A tyrosine on a strand of the target, an HTH LytTR-type domain-containing protein from Eubacteriales, offers a binder both an aromatic ring to lean on and a backbone to pair with. A second tyrosine and two arginines follow close behind it. Every structure and effect described here was predicted by computer, and none was confirmed by experiment.

Target sequence: MKIEFDINEKYQEDKIIICTNKITDELQEFVNKLNNEKNNKIYGYKNDKIFILEENKIETIYSENKKVFIRYENGNIYETKKRIYELENNLPNKFVRISNSEIVNFDKVQNLDFKIVGTIILNFYTDRYTYVSRRYVKKIREYLEI

Starting binder, an 87-residue minibinder: QPTYRSPPGGARSEEQLRNLMIFIKKQAREEIADLRRELRRAERSGSGPASRRLIRRLLREMIQVRRQQRQELRQVRALLKEFERQQ

A model of the two together, with the target as the first chain:
Amino acid sequence: MKIEFDINEKYQEDKIIICTNKITDELQEFVNKLNNEKNNKIYGYKNDKIFILEENKIETIYSENKKVFIRYENGNIYETKKRIYELENNLPNKFVRISNSEIVNFDKVQNLDFKIVGTIILNFYTDRYTYVSRRYVKKIREYLEI
Amino acid sequence: QPTYRSPPGGARSEEQLRNLMIFIKKQAREEIADLRRELRRAERSGSGPASRRLIRRLLREMIQVRRQQRQELRQVRALLKEFERQQ
């Protein structure tokens, strides 16, 4: 696929034009991925209300008592109706599963301590940290190339 | 909730080491619970040689989980003792 920019101050909004002789399943999947990136939102439930959350502002996602929760960057916790495996499969690559019950947005990780016994400590830009479970440490080292 | 509040300055601390011990114990409990579920499923699936081999393997894995837990806790306690001596 060839990508070019057509830059002109006459354009009033950004747009993408796909020039093709046929809309294939692969092309449709590509367009769907572009729309997901533009609309990177997820529903959060709190106090009998539905909140539209920005994915890039999520710090962690975790399961507890058979429910799945989202810790947002502002400290608020929302419930989601999606399961951990669905979120792992559908969220961008920066969302990495670190245990059977937790997914971390690595854009929110400030630093990590990988020299401690049997785990990796992930320190967030907030005043919080978490541990990578033993079964996931190798995956995390590979993700980080360490 | 699986995350913890950081101590001021972000340094490794006695609190982080104590929380690590809690985490190690929690991990071992979860791994044992998973293995018990697999054991029950293997027992329901039959009584043949393959089923008996699976059951023995799962029992050995449970022993290994406990050994791993004890080893990790000993190491963290040693780190805690070292941290306290430097105070």

The binder's N-terminal loop ran alongside that tyrosine, Tyr129, its first helix covered target Tyr131, and both its helices reached target Arg134. Each round made changes in the parent, the best design up to that point.

## Round 1: Arg12 and Glu31

R12E with E31D scored below the parent. In the binder's loop, position 12 traded a salt bridge with target Asp113 and contact with Ile116 for a bridge to Lys115. On the first helix, the shorter Asp31 paired with target Arg135 and Asn100 instead of Arg134. The second helix also lost its packing on target Val117, which the new pairings apparently could not offset.

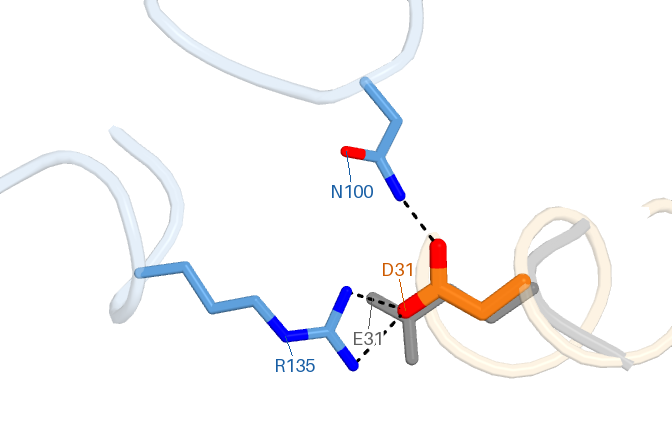
E31D near target Asn100 and Arg135, with the old binder laid onto the new pose, the old side chain gray, the new one orange and target residues blue. Only one of the repeated predictions is pictured each time, with dashes for its possible hydrogen bonds; the text goes by what most predictions agree on, which may be fewer bonds.

## Round 2: The loop and Phe23

The predicted effect of T3Y, S6E, R12Y and F23L was negative. The binder took a different pose, in which positions 3 and 6 no longer held target Arg128 and Asp127. Tyr12 hydrogen-bonded to target Asp113 and touched Ile121. On the first helix, Leu23 reached only target Tyr131, whereas the broader phenylalanine had also covered Val132 and Ser133.

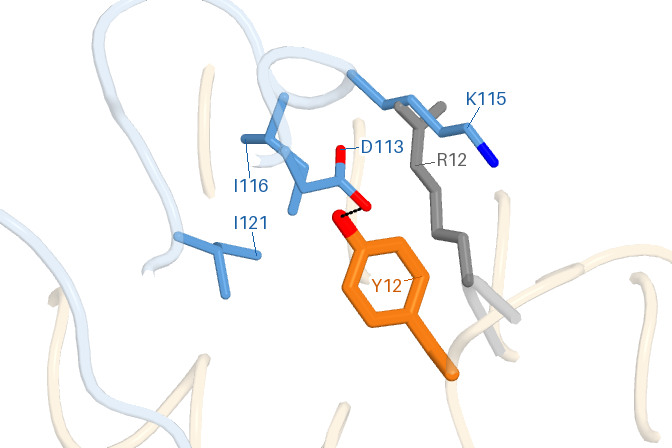
R12Y with target Asp113, Lys115, Ile116 and Ile121.

## Round 3: Arg5 and Phe23

Combining R5E and F23I gave a score below the parent's. Binder Arg5 had sat close to the like charge of target Arg128, and glutamate turned that into a salt bridge. Ile23, however, kept only target Tyr131, as leucine had. Losing the ring plausibly outweighed the better charge match.

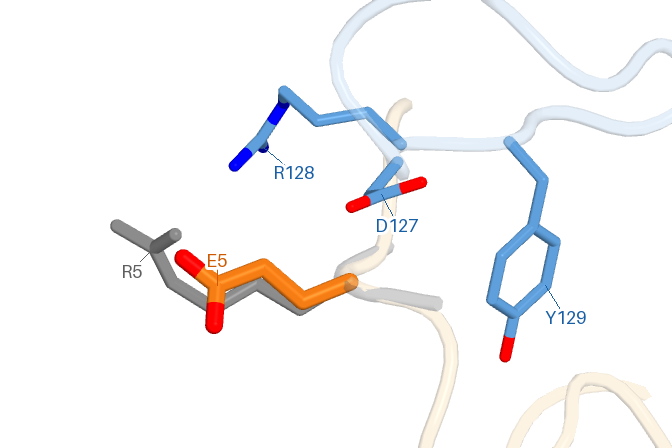
R5E beside target Asp127, Arg128 and Tyr129.

## Round 4: The loop and two leucines

A variant carrying P2I, T3P, L20I and L79R scored below the parent. It could not be placed on the target with confidence. Binder Pro2 had rested on target Tyr62 and Glu102, Thr3 had hydrogen-bonded to Arg128, and Leu20 had lain against Ile116 and Tyr131, while Leu79 only grazed Val117. Proline lacks both threonine's hydroxyl and a backbone NH, making T3P one suspect.

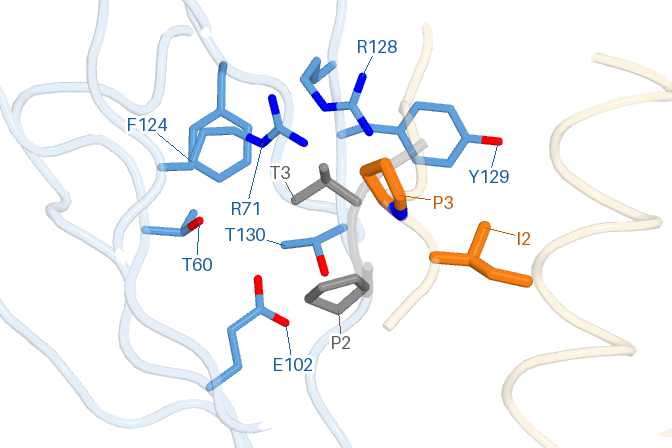
T3P and P2I laid onto the parent's pose, near target Glu102, Arg128 and Thr130.

## Round 5: Tyr4, Gln16 and Arg37

Y4F, Q16L and R37E together scored far above the parent. Binder Phe4 kept the tyrosine's backbone pairing with target Tyr129 and its packing on Tyr129 and Tyr131, so the hydroxyl seemed dispensable. On the first helix, Leu16 extended glutamine's contacts to target Ile121 and Lys115, a largely nonpolar patch that should suit leucine. Glu37 formed a salt bridge with target Lys66, where arginine had made no lasting contact.

Nearby, binder Leu17 settled on target Ile116, and Arg12 gave up its bridge to Asp113. The credit could not be divided among the changes, and all three entered the new parent.

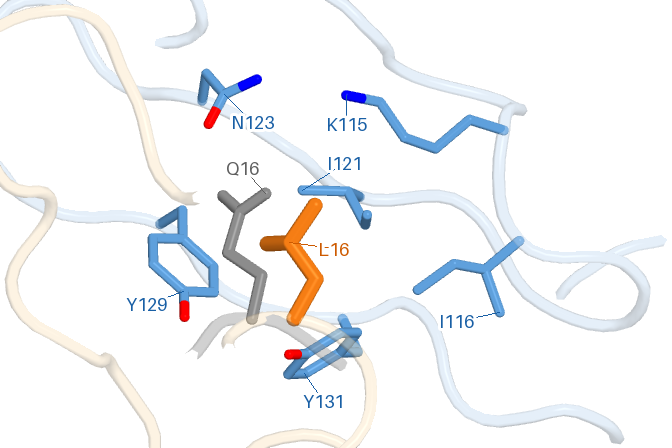
Q16L among target Lys115, Ile116, Ile121, Tyr129 and Tyr131.

## Round 6: Glu31 and Glu72

For E31L with E72W, the predicted effect was strongly negative. In the parent, binder Glu31 bridged to target Arg135, and Glu72, on the second helix, to Arg134. The variant had no reliable pose, perhaps because both arginines lost their acidic partners at once.

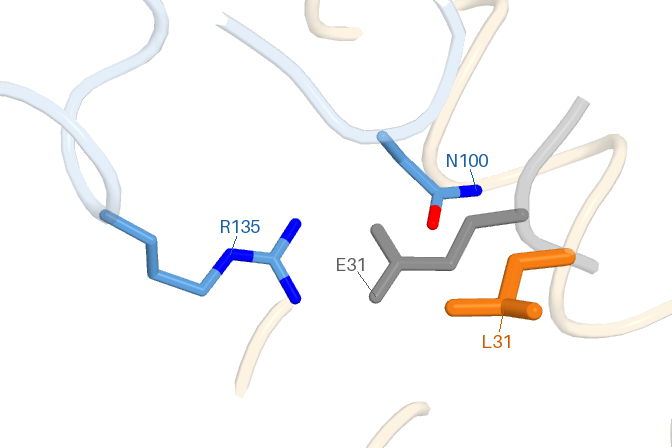
E31L laid onto the parent's pose, beside target Asn100 and Arg135.

## Round 7: Glu72 and Gln75

E72W, this time with Q75E, scored above the parent. Binder Trp72 packed against target Ser133 and Arg134, while Glu75 turned glutamine's hydrogen bond to Arg134 into a salt bridge. The arginine thus kept an acidic partner and gained a broad ring alongside it. Comparison with the previous round suggested that the tryptophan worked when the arginines' charges were still answered. Both changes were carried forward.

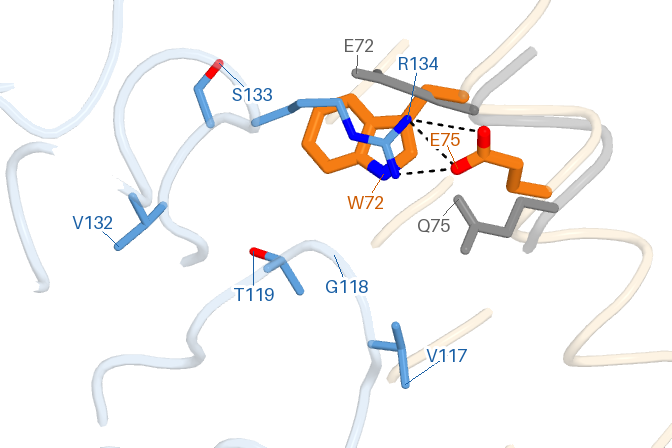
E72W and Q75E near target Val117, Ser133 and Arg134.

## Round 8: Glu37 and Leu79

E37K and L79Q left the score about level with the parent's. Binder position 37 lost its bridge to target Lys66, while Gln79, on the second helix, packed on target Val117 and hydrogen-bonded to its backbone. Either these effects cancelled or neither mattered much. The parent was retained.

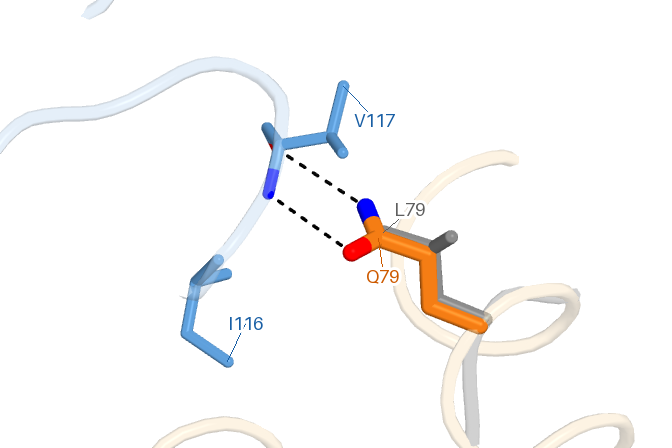
L79Q beside target Ile116 and Val117.

## Round 9: Along the first helix

With L16E, N19K, F23I and E31Q, the design scored far below the parent. No dependable pose emerged. The changes put a charge where binder Leu16 had met target Ile121, replaced Asn19 and its hydrogen bond to Tyr129, removed the ring beside Tyr131, and neutralized the partner of Arg135. Any of these could have contributed.

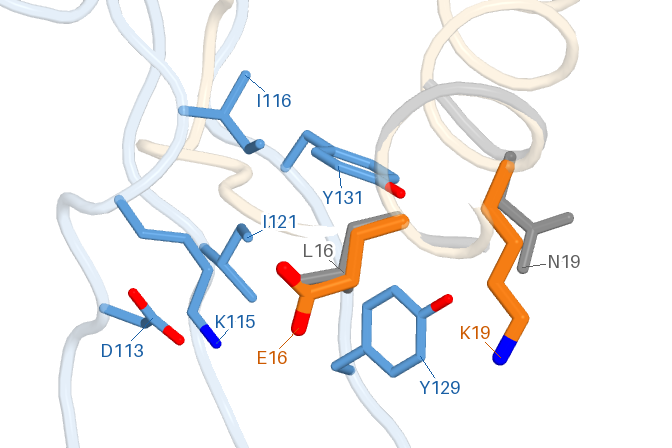
L16E and N19K laid onto the parent's pose, near target Ile121, Tyr129 and Tyr131.

## Round 10: Phe4, Arg5, Asn19 and Gln68

F4H, R5H, N19Y and Q68E had a large negative predicted effect. The binder's placement became uncertain. Its Phe4 and Asn19 had each touched both target Tyr129 and Tyr131, so a more polar ring at 4 or a bulky one at 19 may have fitted poorly. Binder Arg5 had lain near target Arg128, and Gln68 had only brushed Arg135.

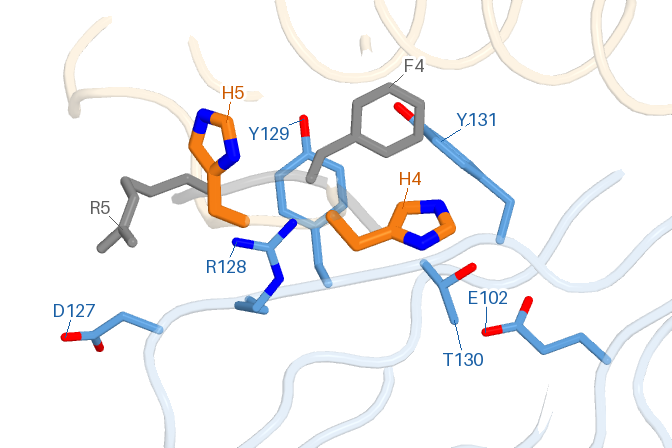
F4H and R5H laid onto the parent's pose, along target Asp127 to Tyr131.

## Round 11: Phe4 and Ser6

The pair F4W and S6F scored far below the parent. Both binder positions kept their backbone pairing, and Trp4 even added contact with target Thr130. However, binder Thr3 lost its hydrogen bonds to target Arg128, turning to Arg71, and Ala11 left Tyr129. The larger rings may have disturbed the loop, though the contacts hardly explained so large a drop.

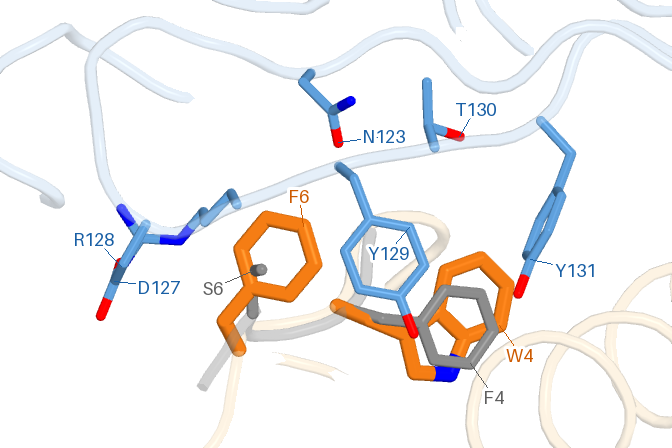
F4W and S6F along target Asp127 to Tyr131.

## Round 12: Phe4 and Ser13

When F4N was combined with S13L, the predicted effect was heavily negative. The resulting pose was too uncertain to read. Binder Ser13 had only skimmed target Lys115 and Ile116, so the likelier cause was position 4, where a small polar amide replaced the ring packed against Tyr129 and Tyr131.

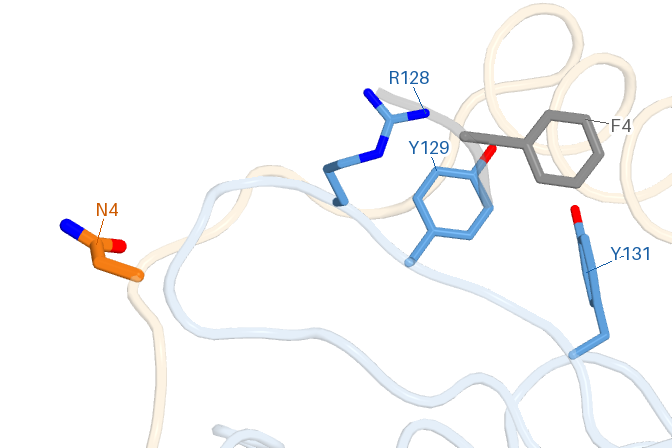
F4N laid onto the parent's pose, with target Arg128, Tyr129 and Tyr131.

## Round 13: Arg40 and Glu75

R40L plus E75V scored well below the parent, by a large margin. Leucine removed a like-charge approach between the binder's first helix and target Lys66, which should have been harmless. Valine, though, abolished the bridge from position 75 to target Arg134, and neither new residue held a contact. As in round 6, a steep fall accompanied the loss of that arginine's acidic partner.

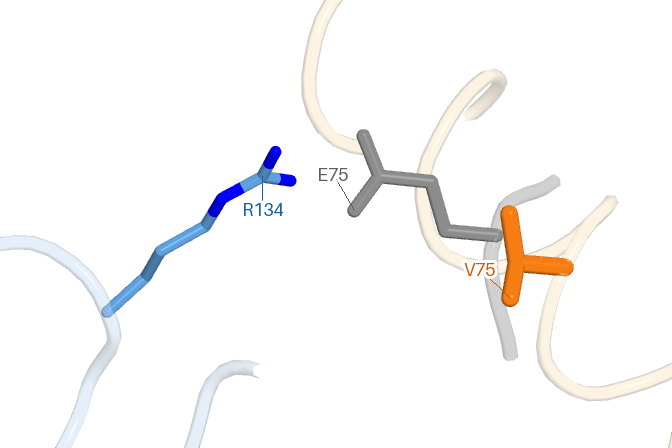
E75V beside target Arg134.

## Round 14: Gln1, Pro2 and Gln27

Introducing Q1W, P2R and Q27Y put the score far below the parent's. The pose shifted. Binder Trp1 kept only a backbone hydrogen bond to target Glu64, and Arg2 lost proline's packing on Tyr62 and Glu102 and its backbone bond to Thr130. Binder Thr3 also lost its hydrogen bonds to target Arg128. On the first helix, Tyr27 exchanged hydrogen bonds to target Ser99 and Ser101 for packing on Ser99 and Ser133 and a bond to the Tyr131 backbone, apparently too little to make up for the loosened loop.

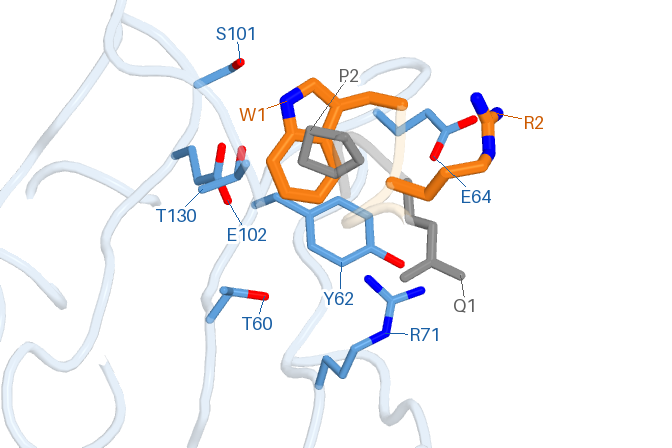
Q1W and P2R near target Tyr62, Glu64, Arg71, Glu102 and Thr130.

## Round 15: Gln1, Ser6, Ser13 and Gln27

The predicted effect of Q1G, S6A, S13E and Q27D was positive. Binder Gly1 gave up most of glutamine's contacts with target Tyr62, Glu64 and Arg71, Ala6 preserved the backbone pairing with Asp127, and Glu13 made no stable contact. Asp27 hydrogen-bonded to target Ser133 in place of Ser99 and Ser101.

Elsewhere on the first helix, Leu20, Glu30 and Asp34 gained contacts with target Thr119, Ser101 and Asn100, respectively, while Glu37 lost its bridge to Lys66. A better-seated helix might explain the gain, but no change was isolated. All four passed into the new parent.

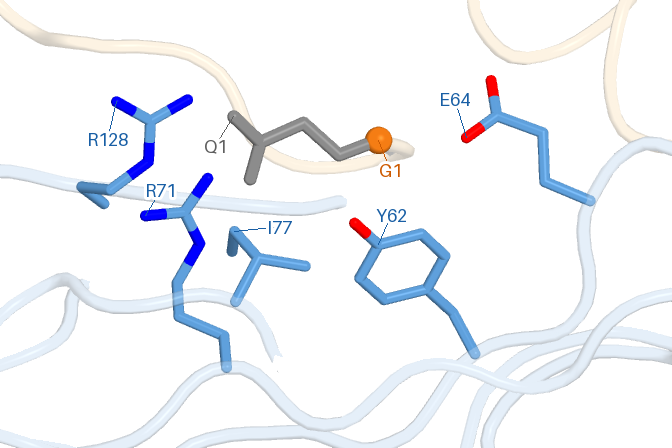
Q1G near target Tyr62, Glu64 and Arg71.

## Round 16: Nonpolar residues on both helices

L17M, L20M, F23I and W72D scored far below the parent. The complex had no trustworthy arrangement. Binder Leu17 had packed on target Ile116, Leu20 on Thr119 and Tyr131, Phe23 on Tyr131 through Ser133, and Trp72 on Ser133 and Arg134. Swapping two leucines for flexible methionines while removing two rings probably disrupted too much packing.

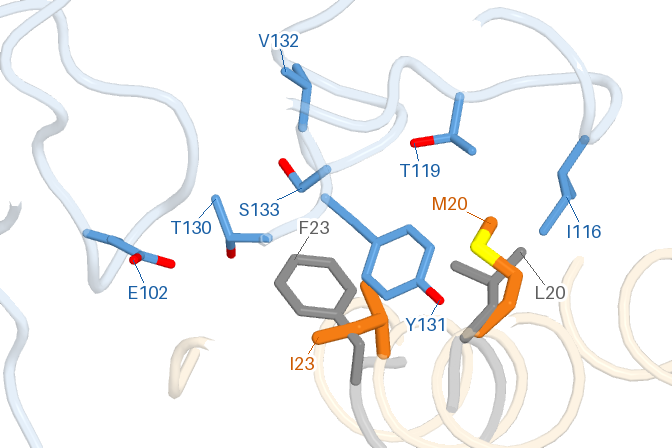
L20M and F23I near target Thr119, Tyr131, Val132 and Ser133.

## Round 17: Arg5, Glu31 and Glu61

R5P, E31L and E61D produced a negative predicted effect. Binder Pro5 removed the like charge near target Arg128 but made little contact, and position 61, on the second helix, stayed out of the interface. Leu31 still packed on target Asn100 and touched Arg135, but could not form the salt bridge. That loss was a plausible cause, although proline may also have constrained the loop.

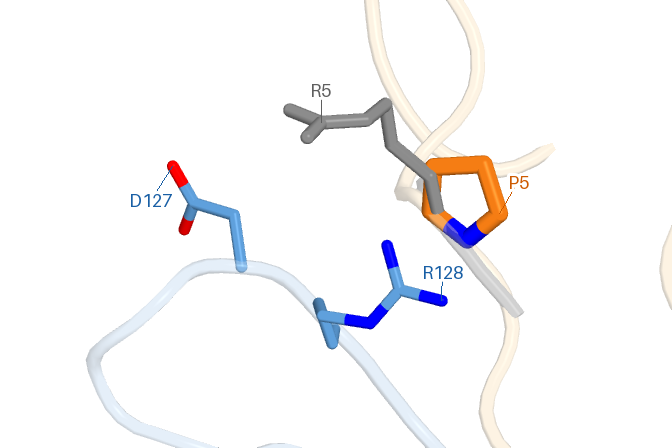
R5P beside target Asp127 and Arg128.

## Round 18: Arg5, Leu16, Leu20 and Glu31

A design with R5L, L16S, L20F and E31K scored far below the parent. Its position on the target was unresolved. Serine would cover little of the patch around target Ile121, phenylalanine might crowd Thr119 and Tyr131, and lysine would face Arg135 with a like charge. These seemed likelier causes than the leucine near target Arg128.

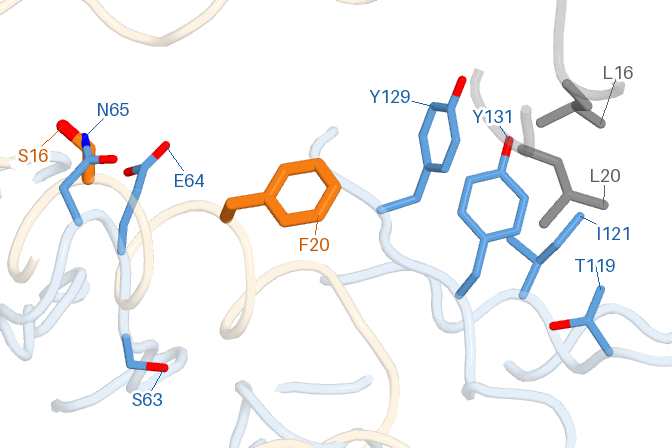
L20F and L16S laid onto the parent's pose, near target Thr119, Ile121, Tyr129 and Tyr131.

## What the target wants

The best design came from round 15 and carried Q1G, Y4F, S6A, S13E, Q16L, Q27D, R37E, E72W and Q75E. It scored far above the starting binder, with a confidently predicted interface.

Final sequence: GPTFRAPPGGAREEELLRNLMIFIKKDAREEIADLREELRRAERSGSGPASRRLIRRLLREMIQVRRQQRQWLREVRALLKEFERQQ

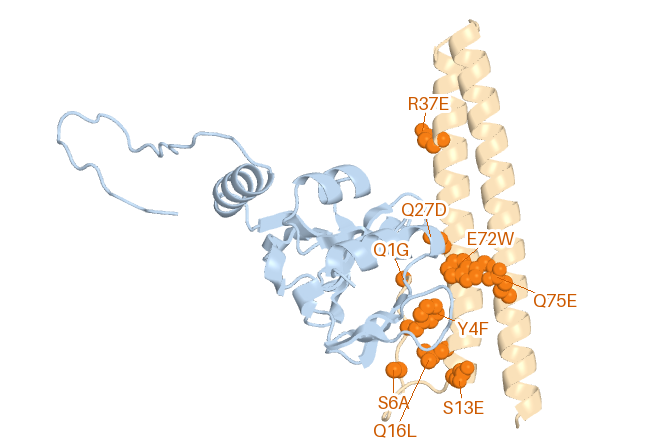
The whole final complex, with the target pale blue, the binder pale orange and side chains that differ from the start as orange spheres.

Since changes always came in groups, the preferences at single positions are inferences. Along target Asp127 to Thr130, the predictions favor a loop that pairs through its backbone, with Pro2, Thr3 hydrogen-bonding to Arg128, phenylalanine at 4 and a small residue at 6. Around target Ile116, Ile121, Tyr129 and Tyr131, they favor binder leucines at 16, 17 and 20, a compact polar Asn19 and the ring of Phe23. At target Arg134 and Arg135, they favor glutamates at binder positions 75 and 31, with Trp72 packed alongside and Asp27 reaching Ser133. Side-chain contacts from binder positions 1 and 37 appeared dispensable.

The predictions argue against bulky additions to the loop, polar residues at 4 or 16, aliphatic replacements for Phe23, and leaving target Arg134 or Arg135 without an acidic partner.